Designing a nanobody against a Bacteroidota cytochrome c domain-containing protein

The target is a cytochrome c domain-containing protein from Bacteroidota, possibly just one domain of it.

Target sequence: MKIIFYFLVIIIVSSSCNQQAQRTGALQSRIDSLEKKLATTYKPGFGEFMSSIQVHHAKLWFAGKNKNWELADFEIHEIGETLDAIKEYQNEREESKKIDMLKPALDAVNDAIQKKDSSLFNSSYLLLTSTCNNCHKAVNFGFNVVKVPDSPPFSNQAFK

Starting nanobody, numbered sequentially along the chain: QVKLEESGGGSVQAGGSLRLSCAASGHIGFLYLMGWFRQVPGKEREGVARISSSGVSTWYADSVRDRFTISQDNAKNTVYLQMNSLKLEDTAIYYCTLRKRTINRDDDGNAVWGQGTQVTVSS

Predicted complex (target, then binder):
Amino acid sequence: MKIIFYFLVIIIVSSSCNQQAQRTGALQSRIDSLEKKLATTYKPGFGEFMSSIQVHHAKLWFAGKNKNWELADFEIHEIGETLDAIKEYQNEREESKKIDMLKPALDAVNDAIQKKDSSLFNSSYLLLTSTCNNCHKAVNFGFNVVKVPDSPPFSNQAFK
Amino acid sequence: QVKLEESGGGSVQAGGSLRLSCAASGHIGFLYLMGWFRQVPGKEREGVARISSSGVSTWYADSVRDRFTISQDNAKNTVYLQMNSLKLEDTAIYYCTLRKRTINRDDDGNAVWGQGTQVTVSS
């Protein structure tokens, strides 16, 4: 009688430990799967951020030139937010520390937009463009020269 | 995440002065507008003063123009509100705000808000 009772208690205790081990194994398998998915998750590179800035830099010019101050406000803030993203996602690169040099030019363009001042917008846009090129030189990327755009970047964008 | 810490509130007699400070910390970003709102209990919040991230562009409510001065110290990410010639009607809770997209808007509904600091003006 007592031997059968001890065998039943041992079986119950063993089943409990097995079930906990199976749950831990399932959780670990889920963690491994999520880590694999995370490791293959696309992260924008520095060049992709700069391509986004290039689009907004071009659109900004035509927005300000056409006195579309709401669109100009959008475009300058897209540049600022993209630079913020570079500091977040590319923070290990020494180049990302240099982008702080753009702040005076970004402020100047933003102030011109807030004032709706076309003359100040034109001069501050040139300062921004020149500052972009100075940052490129500072990181040995001086072969990549940005200029005031000759034409709108997209035929399907209105600037009025 | 951006955090705002106000200081400098308190009690003062009419005609006196106070200086409010607001220190911003965290991921402030490249472009932003900082400012002050105030609220009298039972009334809507109203804008008091705003300053651009460069410190160049300022705005004041008509009720405080020429008595209040907004300024900033970019090195400390701090905005100041110098309040001179205080009146009983200036009694309110003063809130520091920060927002990134503010052209054509006087409403800071999408702004980061400080906890508020009480200003009490007595006769």
């Amino acid at each position: 009688m007592k031997i059968i009772f001890y065998f039943l208690v041992i079986i119950i205790v063993s089943s409990s430990c097995n079930q906990q081990a199976q749950r831990t194994g399932a959780l670990q398998s889920r963690i491994d799967s999520l880590e694999k998915k995370l490791a293959t998750t696309y992260k924008p590179g520095f060049g992709e951020f700069m391509s986004s800035i290039q689009v907004h830099h071009a659109k900004l010019w035509f927005a300000g030139k056409n006195k579309n101050w709401e669109l100009a406000d959008f475009e300058i803030h897209e540049i600022g937010e993209t630079l913020d993203a570079i500091k977040e996602y590319q923070n290990e690169r020494e180049e990302s520390k240099k982008i702080d040099m753009l702040k005076p030019a970004l402020d100047a363009v933003n102030d011109a937009i807030q004032k709706k001042d076309s003359s100040l917008f034109n001069s501050s846009y040139l300062l921004l463009t020149s500052t972009c090129n100075n940052c490129h030189k500072a990181v040995n990327f001086g072969f990549n020269v940005v200029k005031v755009p000759d034409s709108p970047p997209f035929s399907n964008q209105a600037f009025k | 995440q951006v955090k705002l810490e106000e200081s400098g509130g308190g009690s003062v007699q009419a005609g006196g002065s106070l200086r409010l400070s607001c220190a911003a910390s965290g991921h402030i970003g490249f472009l932003y507008l900082m400012g002050w709102f105030r609220q009298v209990p039972g009334k809507e919040r109203e804008g008091v003063a705003r300053i651009s991230s460069s410190g160049v562009s300022t705005w004041y409510a008509d009720s405080v123009r020429d008595r209040f001065t907004i300024s900033q110290d970019n090195a400390k990410n701090t905005v100041y509100l110098q309040m001179n010639s205080l009146k009983l009607e200036d009694t309110a809770i003063y809130y520091c705000t920060l927002r990134k997209r503010t052209i054509n808007r006087d409403d800071d509904g999408n702004a980061v808000w400080g906890q508020g600091t009480q200003v009490t003006v007595s006769s």

All structures and binding changes here are computed predictions, not measurements.

Is binding lost with F30L/S54D/R101S? The binder's Phe30 lies against target Leu83, Ile99 and Leu106, its Ser54 hydrogen-bonds to Asp111, and its Arg101 forms salt bridges with Glu78 and Glu81.

Prediction: Yes, it declines sharply, and no reliable pose emerges. Asp54 would face acidic target residues while the smaller side chains give up packing and charge pairing, so any of these could be responsible.

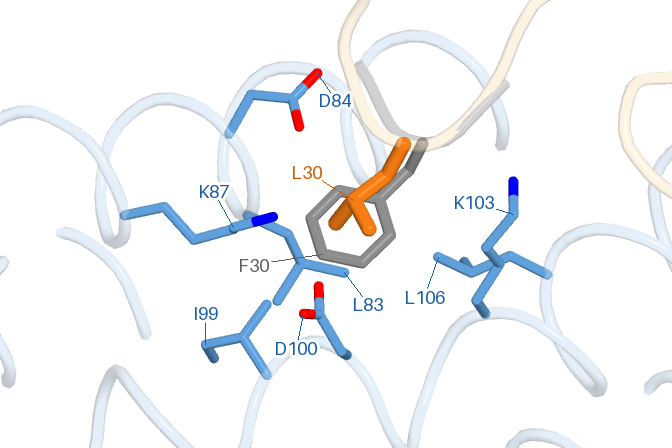
F30L near target Leu83, Ile99 and Leu106, with the old side chain gray, the new one orange and target residues blue, as in every close-up. Only one of the repeated predictions is pictured each time, with dashes for its possible hydrogen bonds; a bond that most other predictions lack is treated as absent in the text.

How does Y32F/K100R/R101F alter recognition? The binder's Tyr32 grazes target Lys103, while Lys100 hydrogen-bonds through its backbone to target His77, which Arg101 also touches.

Prediction: Recognition worsens greatly, leaving the placement uncertain. Phenylalanine cannot pair with glutamates as Arg101 did, which may contribute.

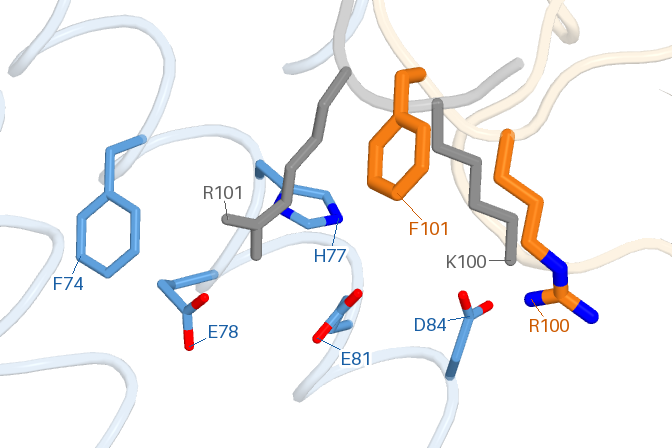
R101F and K100R near target His77, Glu78 and Glu81.

Is complex formation favoured by S54K/K100L? The binder's Ser54 sits against target Asp107 and Asp111, and its Lys100 meets His77.

Prediction: Strongly disfavoured, with no dependable pose. Lysine looks like a natural partner for aspartates, but its length may be awkward here, or removing Lys100 may be the problem.

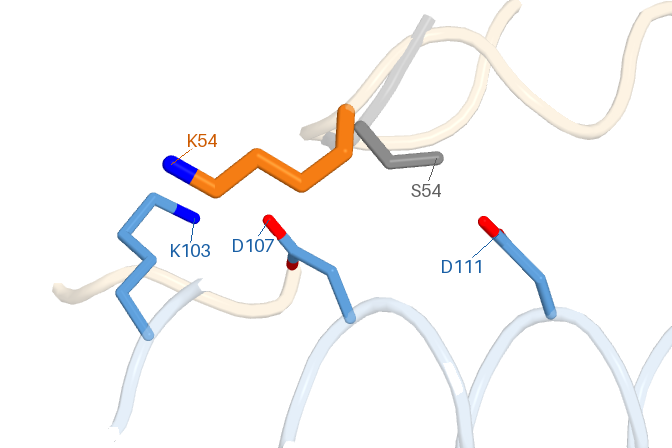
S54K, overlaid on the earlier pose, near target Asp107 and Asp111.

Does F30W/S52R cost binding? The binder's Phe30 occupies the patch around target Leu83, Ile99 and Leu106, and its Ser52 hydrogen-bonds to Asp111.

Prediction: No, there is a large gain, and this design becomes the incumbent, the best so far and the base for further substitutions. Trp30 reaches target Leu102, Arg52 hydrogen-bonds to Gln114, and binder His27 engages Glu81 and Asp84, although Arg101 loses its salt bridges. The larger ring plausibly fills the hydrophobic patch better, but the substitutions share the credit.

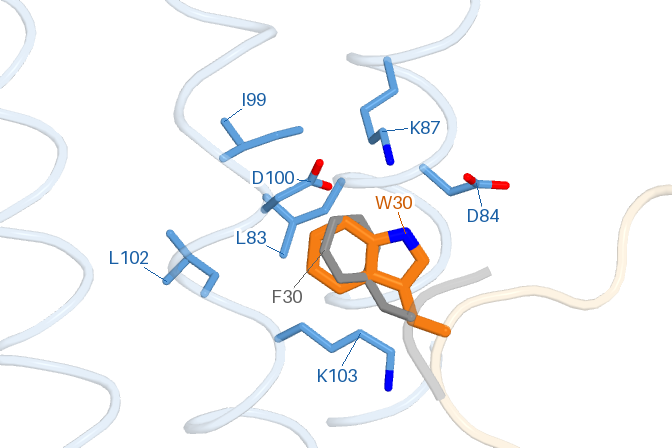
F30W among target Leu83, Ile99, Leu102 and Lys103.

What does L31Q/S57R/N104E do to recognition? The binder's Leu31 nestles against target Ile76, His77 and Leu106, its Ser57 skims Asp111 and Lys115, and its Asn104 hydrogen-bonds to Glu70.

Prediction: Recognition is much poorer, and no pose is trustworthy. Gln31 would put a polar group on a greasy surface, and Glu104 could repel target Glu70.

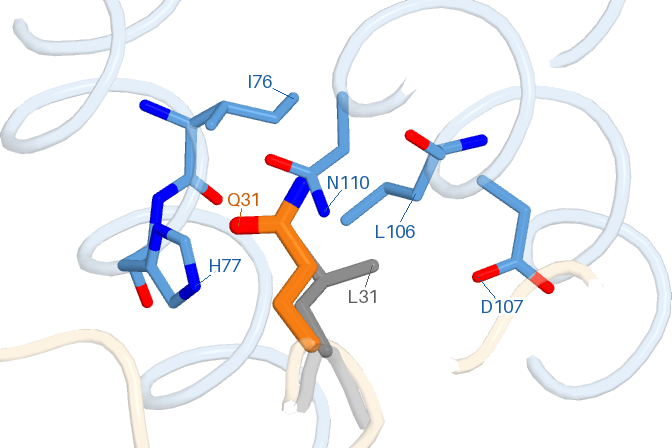
L31Q, overlaid on the earlier pose, near target Ile76, His77 and Leu106.

Does L31I/S54Y/T102V favour the complex? The binder's Leu31 contacts target Ile76 and Leu106, its Ser54 rests on Asp107, and its Thr102 hydrogen-bonds to Asp73 and Gln114.

Prediction: The complex is heavily disfavoured and cannot be placed reliably. Valine lacks threonine's hydroxyl, tyrosine adds bulk, and isoleucine branches closer to the backbone than leucine. Each could disturb the fit.

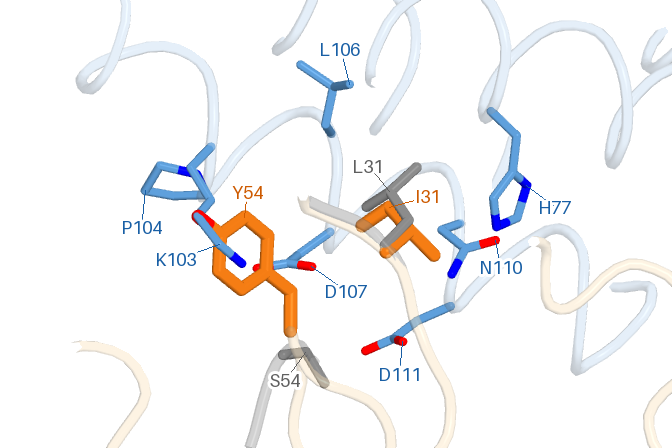
L31I and S54Y, overlaid on the earlier pose, near target Leu106, Asp107 and Asp111.

Is binding lost with G29H/R52Y/S54W? The binder's Gly29 brushes target Glu81, while Arg52 and Ser54 hydrogen-bond to target Gln114 and Asp111, respectively.

Prediction: Yes, it falls steeply. His29 hydrogen-bonds to target Asp84, but binder His27 loses its hydrogen bonds. Tyr52 makes little contact, and Trp54 moves onto target Lys103 and Pro104. The rings seem poor replacements for polar contacts in CDR2, the second binding loop.

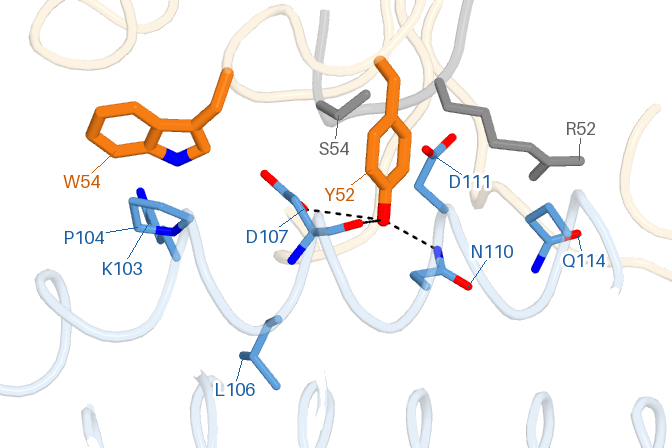
S54W and R52Y near target Lys103, Pro104, Asp111 and Gln114.

How does G29R/S53H/K100H affect recognition? The binder's Gly29 lies near target Glu81, its Lys100 now forms a salt bridge with that glutamate, and its Ser53 hydrogen-bonds to Asp107.

Prediction: Recognition deteriorates badly, with no credible pose. Mostly neutral histidine is a weak substitute for lysine's charge, and replacing glycine could strain the loop.

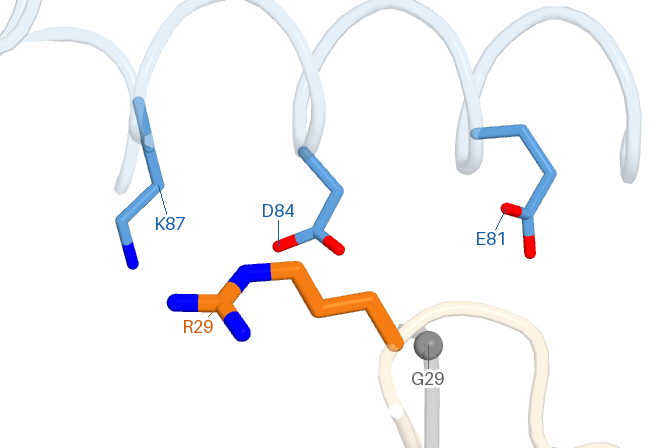
G29R, overlaid on the earlier pose, near target Glu81, Asp84 and Lys87.

Is complex formation favoured by S54G/T102S? The binder's Ser54 hydrogen-bonds to target Asp111, and its Thr102 to Asp73 and Gln114.

Prediction: Strongly disfavoured. Gly54 makes only glancing contact, and Ser102 holds target Gln114 but releases Asp73. Binder Arg52 switches from Gln114 to Asp111, and Lys100 loses its salt bridge. These small trims appear to unsettle their neighbours.

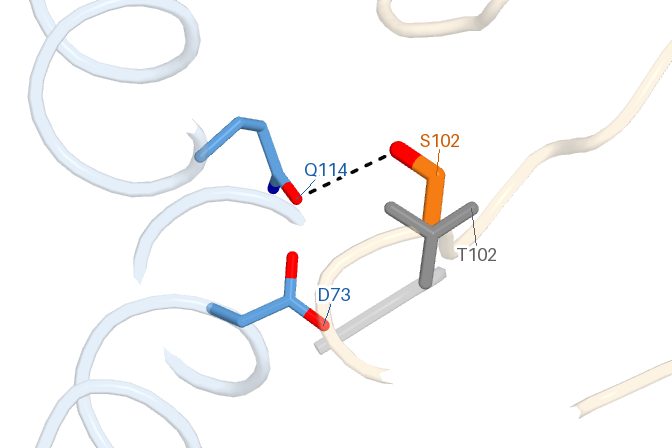
T102S near target Asp73 and Gln114.

Does H27N/I103E cost binding? The binder's His27 hydrogen-bonds to target Glu81 and Asp84, and its Ile103 leans on Trp69, Glu70, Asp73 and Gln114.

Prediction: Yes, a great deal. Asn27 finds no lasting partner, Glu103 only grazes target Phe74, and the binder's backbone bonds to His77 disappear. A negative charge probably sits badly beside target Glu70 and Asp73.

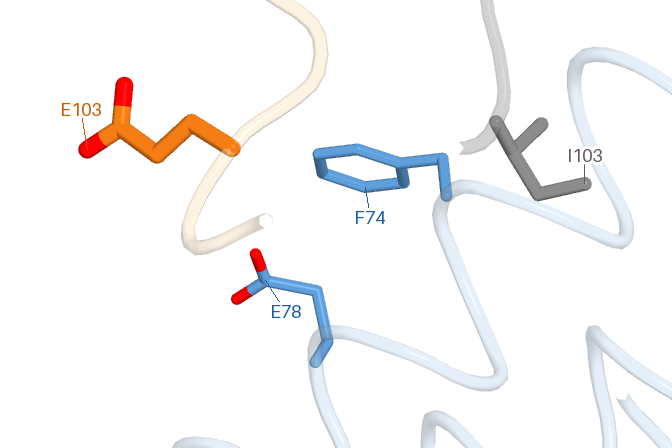
I103E near target Phe74 and Glu78, with the old binder overlaid on the new pose.

How does L31T/S54H alter recognition? The binder's Leu31 covers target Ile76 and Leu106, and its Ser54 meets Asp107 and Asp111.

Prediction: Recognition is far worse, and the nanobody docks differently. Thr31 ends up by target Glu81 and Asp84, and His54 by His77 and Asn110. Losing leucine's hydrophobic grip may let the binder slide.

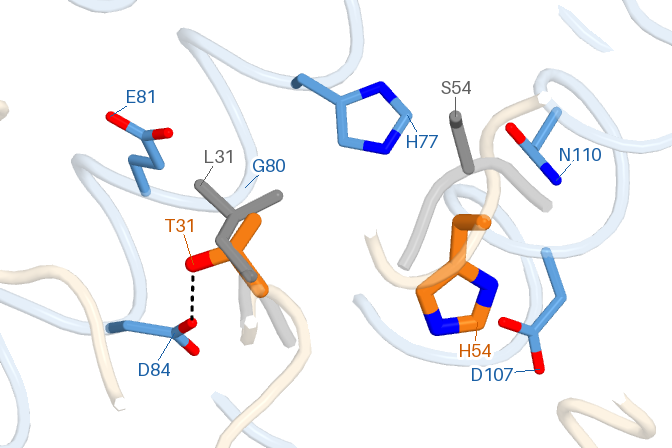
L31T and S54H near target His77, Glu81, Asp84 and Asn110, with the old binder overlaid on the new pose.

Does R101T/I103F/N104Y favour the complex? The binder's Arg101 now lies across target Asp73, Phe74 and His77, its Ile103 touches Trp69, and its Asn104 hydrogen-bonds to Glu70.

Prediction: It is greatly disfavoured. Thr101 hydrogen-bonds to target His77, but Phe103 leaves Trp69 for Phe74, and Tyr104 has no stable contact. The rings may be too bulky for this stretch of CDR3, the third binding loop.

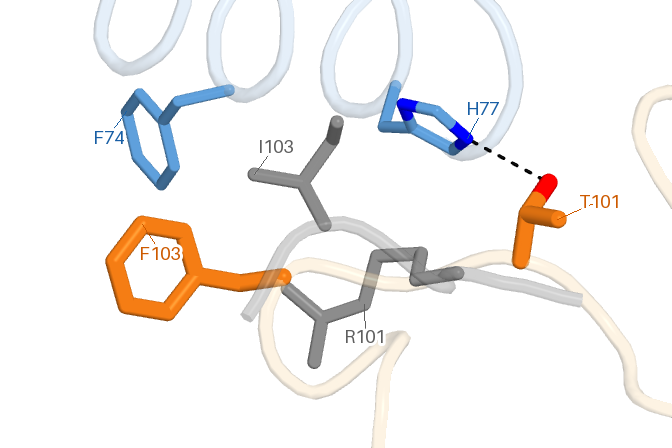
I103F and R101T near target Phe74 and His77, with the old binder overlaid on the new pose.

Is binding lost with W30F/K100T? The binder's Trp30 spans target Leu83, Ile99, Leu102 and Leu106, while its Lys100 engages His77 and Glu81.

Prediction: Yes, it declines. Phe30 stays in the patch but misses target Leu102 and Leu106, and Thr100 loses the salt bridge. This fits a preference for tryptophan, though the lost lysine could also explain it.

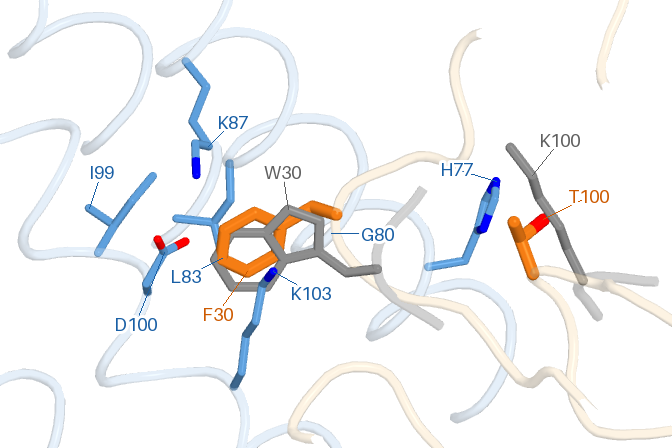
W30F and K100T near target His77, Leu83 and Ile99.

What does R52S/S54G/T102S do to recognition? The binder's Arg52 hydrogen-bonds to target Gln114, its Ser54 to Asp111, and its Thr102 to Asp73 and Gln114.

Prediction: Recognition improves, making this the new incumbent. Ser52 and the Gly54 backbone both hydrogen-bond to target Asp107, while Ser102 bonds to Asp73. S54G/T102S fared far worse with Arg52 present, so R52S makes the difference in this background. Removing the long arginine probably lets the loop settle around the aspartate.

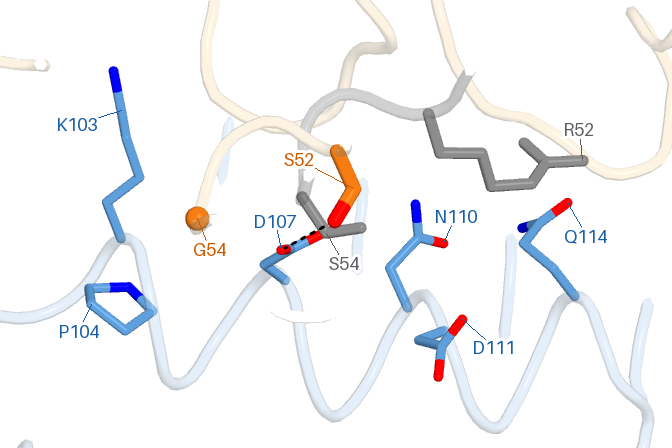
S54G and R52S near target Asp107, Asp111 and Gln114.

Is complex formation favoured by L31Q/I103W/N104H? The binder's Leu31 rests on target Ile76 and Leu106, its Ile103 on Trp69 and Ile113, and its Asn104 brushes Glu70.

Prediction: Strongly disfavoured. Gln31 trades packing for a hydrogen bond to target Asn110, Trp103 shifts toward Phe74 and His77, and His104 merely skims Glu81. Two hydrophobic anchors seem to be dislodged together.

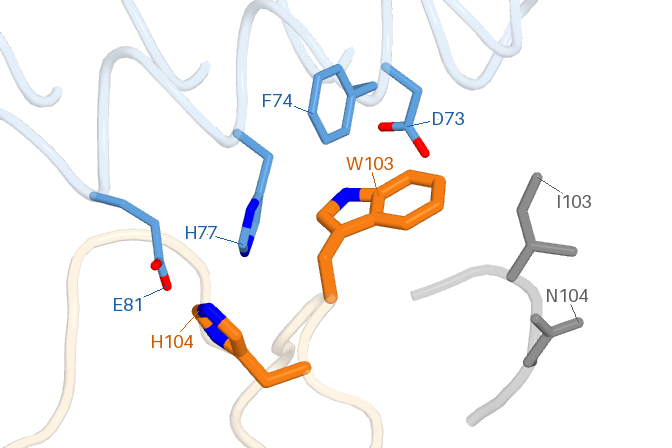
I103W and N104H near target Asp73, Phe74, His77 and Glu81, with the old binder overlaid on the new pose.

The best design overall carries F30W/S54G/T102S, with position 52 back at serine. It is predicted to bind far better than the start, through a confidently modelled interface.

Final sequence: QVKLEESGGGSVQAGGSLRLSCAASGHIGWLYLMGWFRQVPGKEREGVARISSGGVSTWYADSVRDRFTISQDNAKNTVYLQMNSLKLEDTAIYYCTLRKRSINRDDDGNAVWGQGTQVTVSS

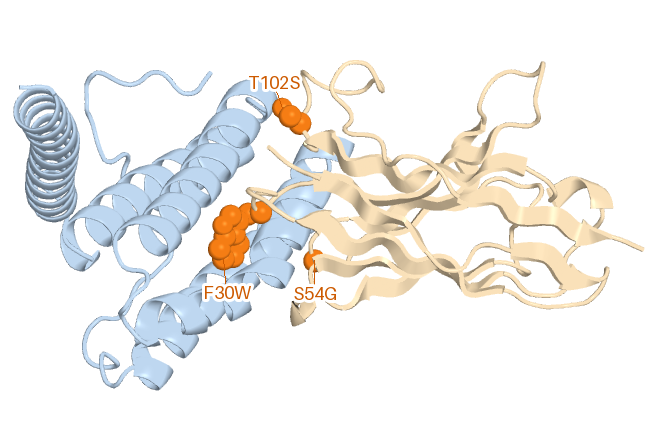
The final complex, with the target pale blue, the binder pale orange and side chains that differ from the start as orange spheres.

On this helical target surface, the predictions favour hydrophobic anchors of the right shape. Binder Trp30 supplies a large ring for target Leu83, Ile99, Leu102 and Leu106. Binder Leu31 covers Ile76 and Leu106, and binder Ile103 fits against Trp69 and Ile113.

Around those anchors, the predictions favour polar partners for the target's aspartates. Binder His27 meets Asp84, Arg101 pairs with Asp111, and Ser102 bonds to Asp73. Target Asp107 suits a compact loop, with binder Ser52 and the backbone of Gly54, Gly55 and Val56 hydrogen-bonding to it.

The predictions argue against bulky or charged residues at binder position 54, against pairing Arg52 with Gly54 and Ser102, and against replacing Leu31, Lys100, Arg101 or Ile103. Since every step changed several residues, these warnings apply most firmly to the combinations tried.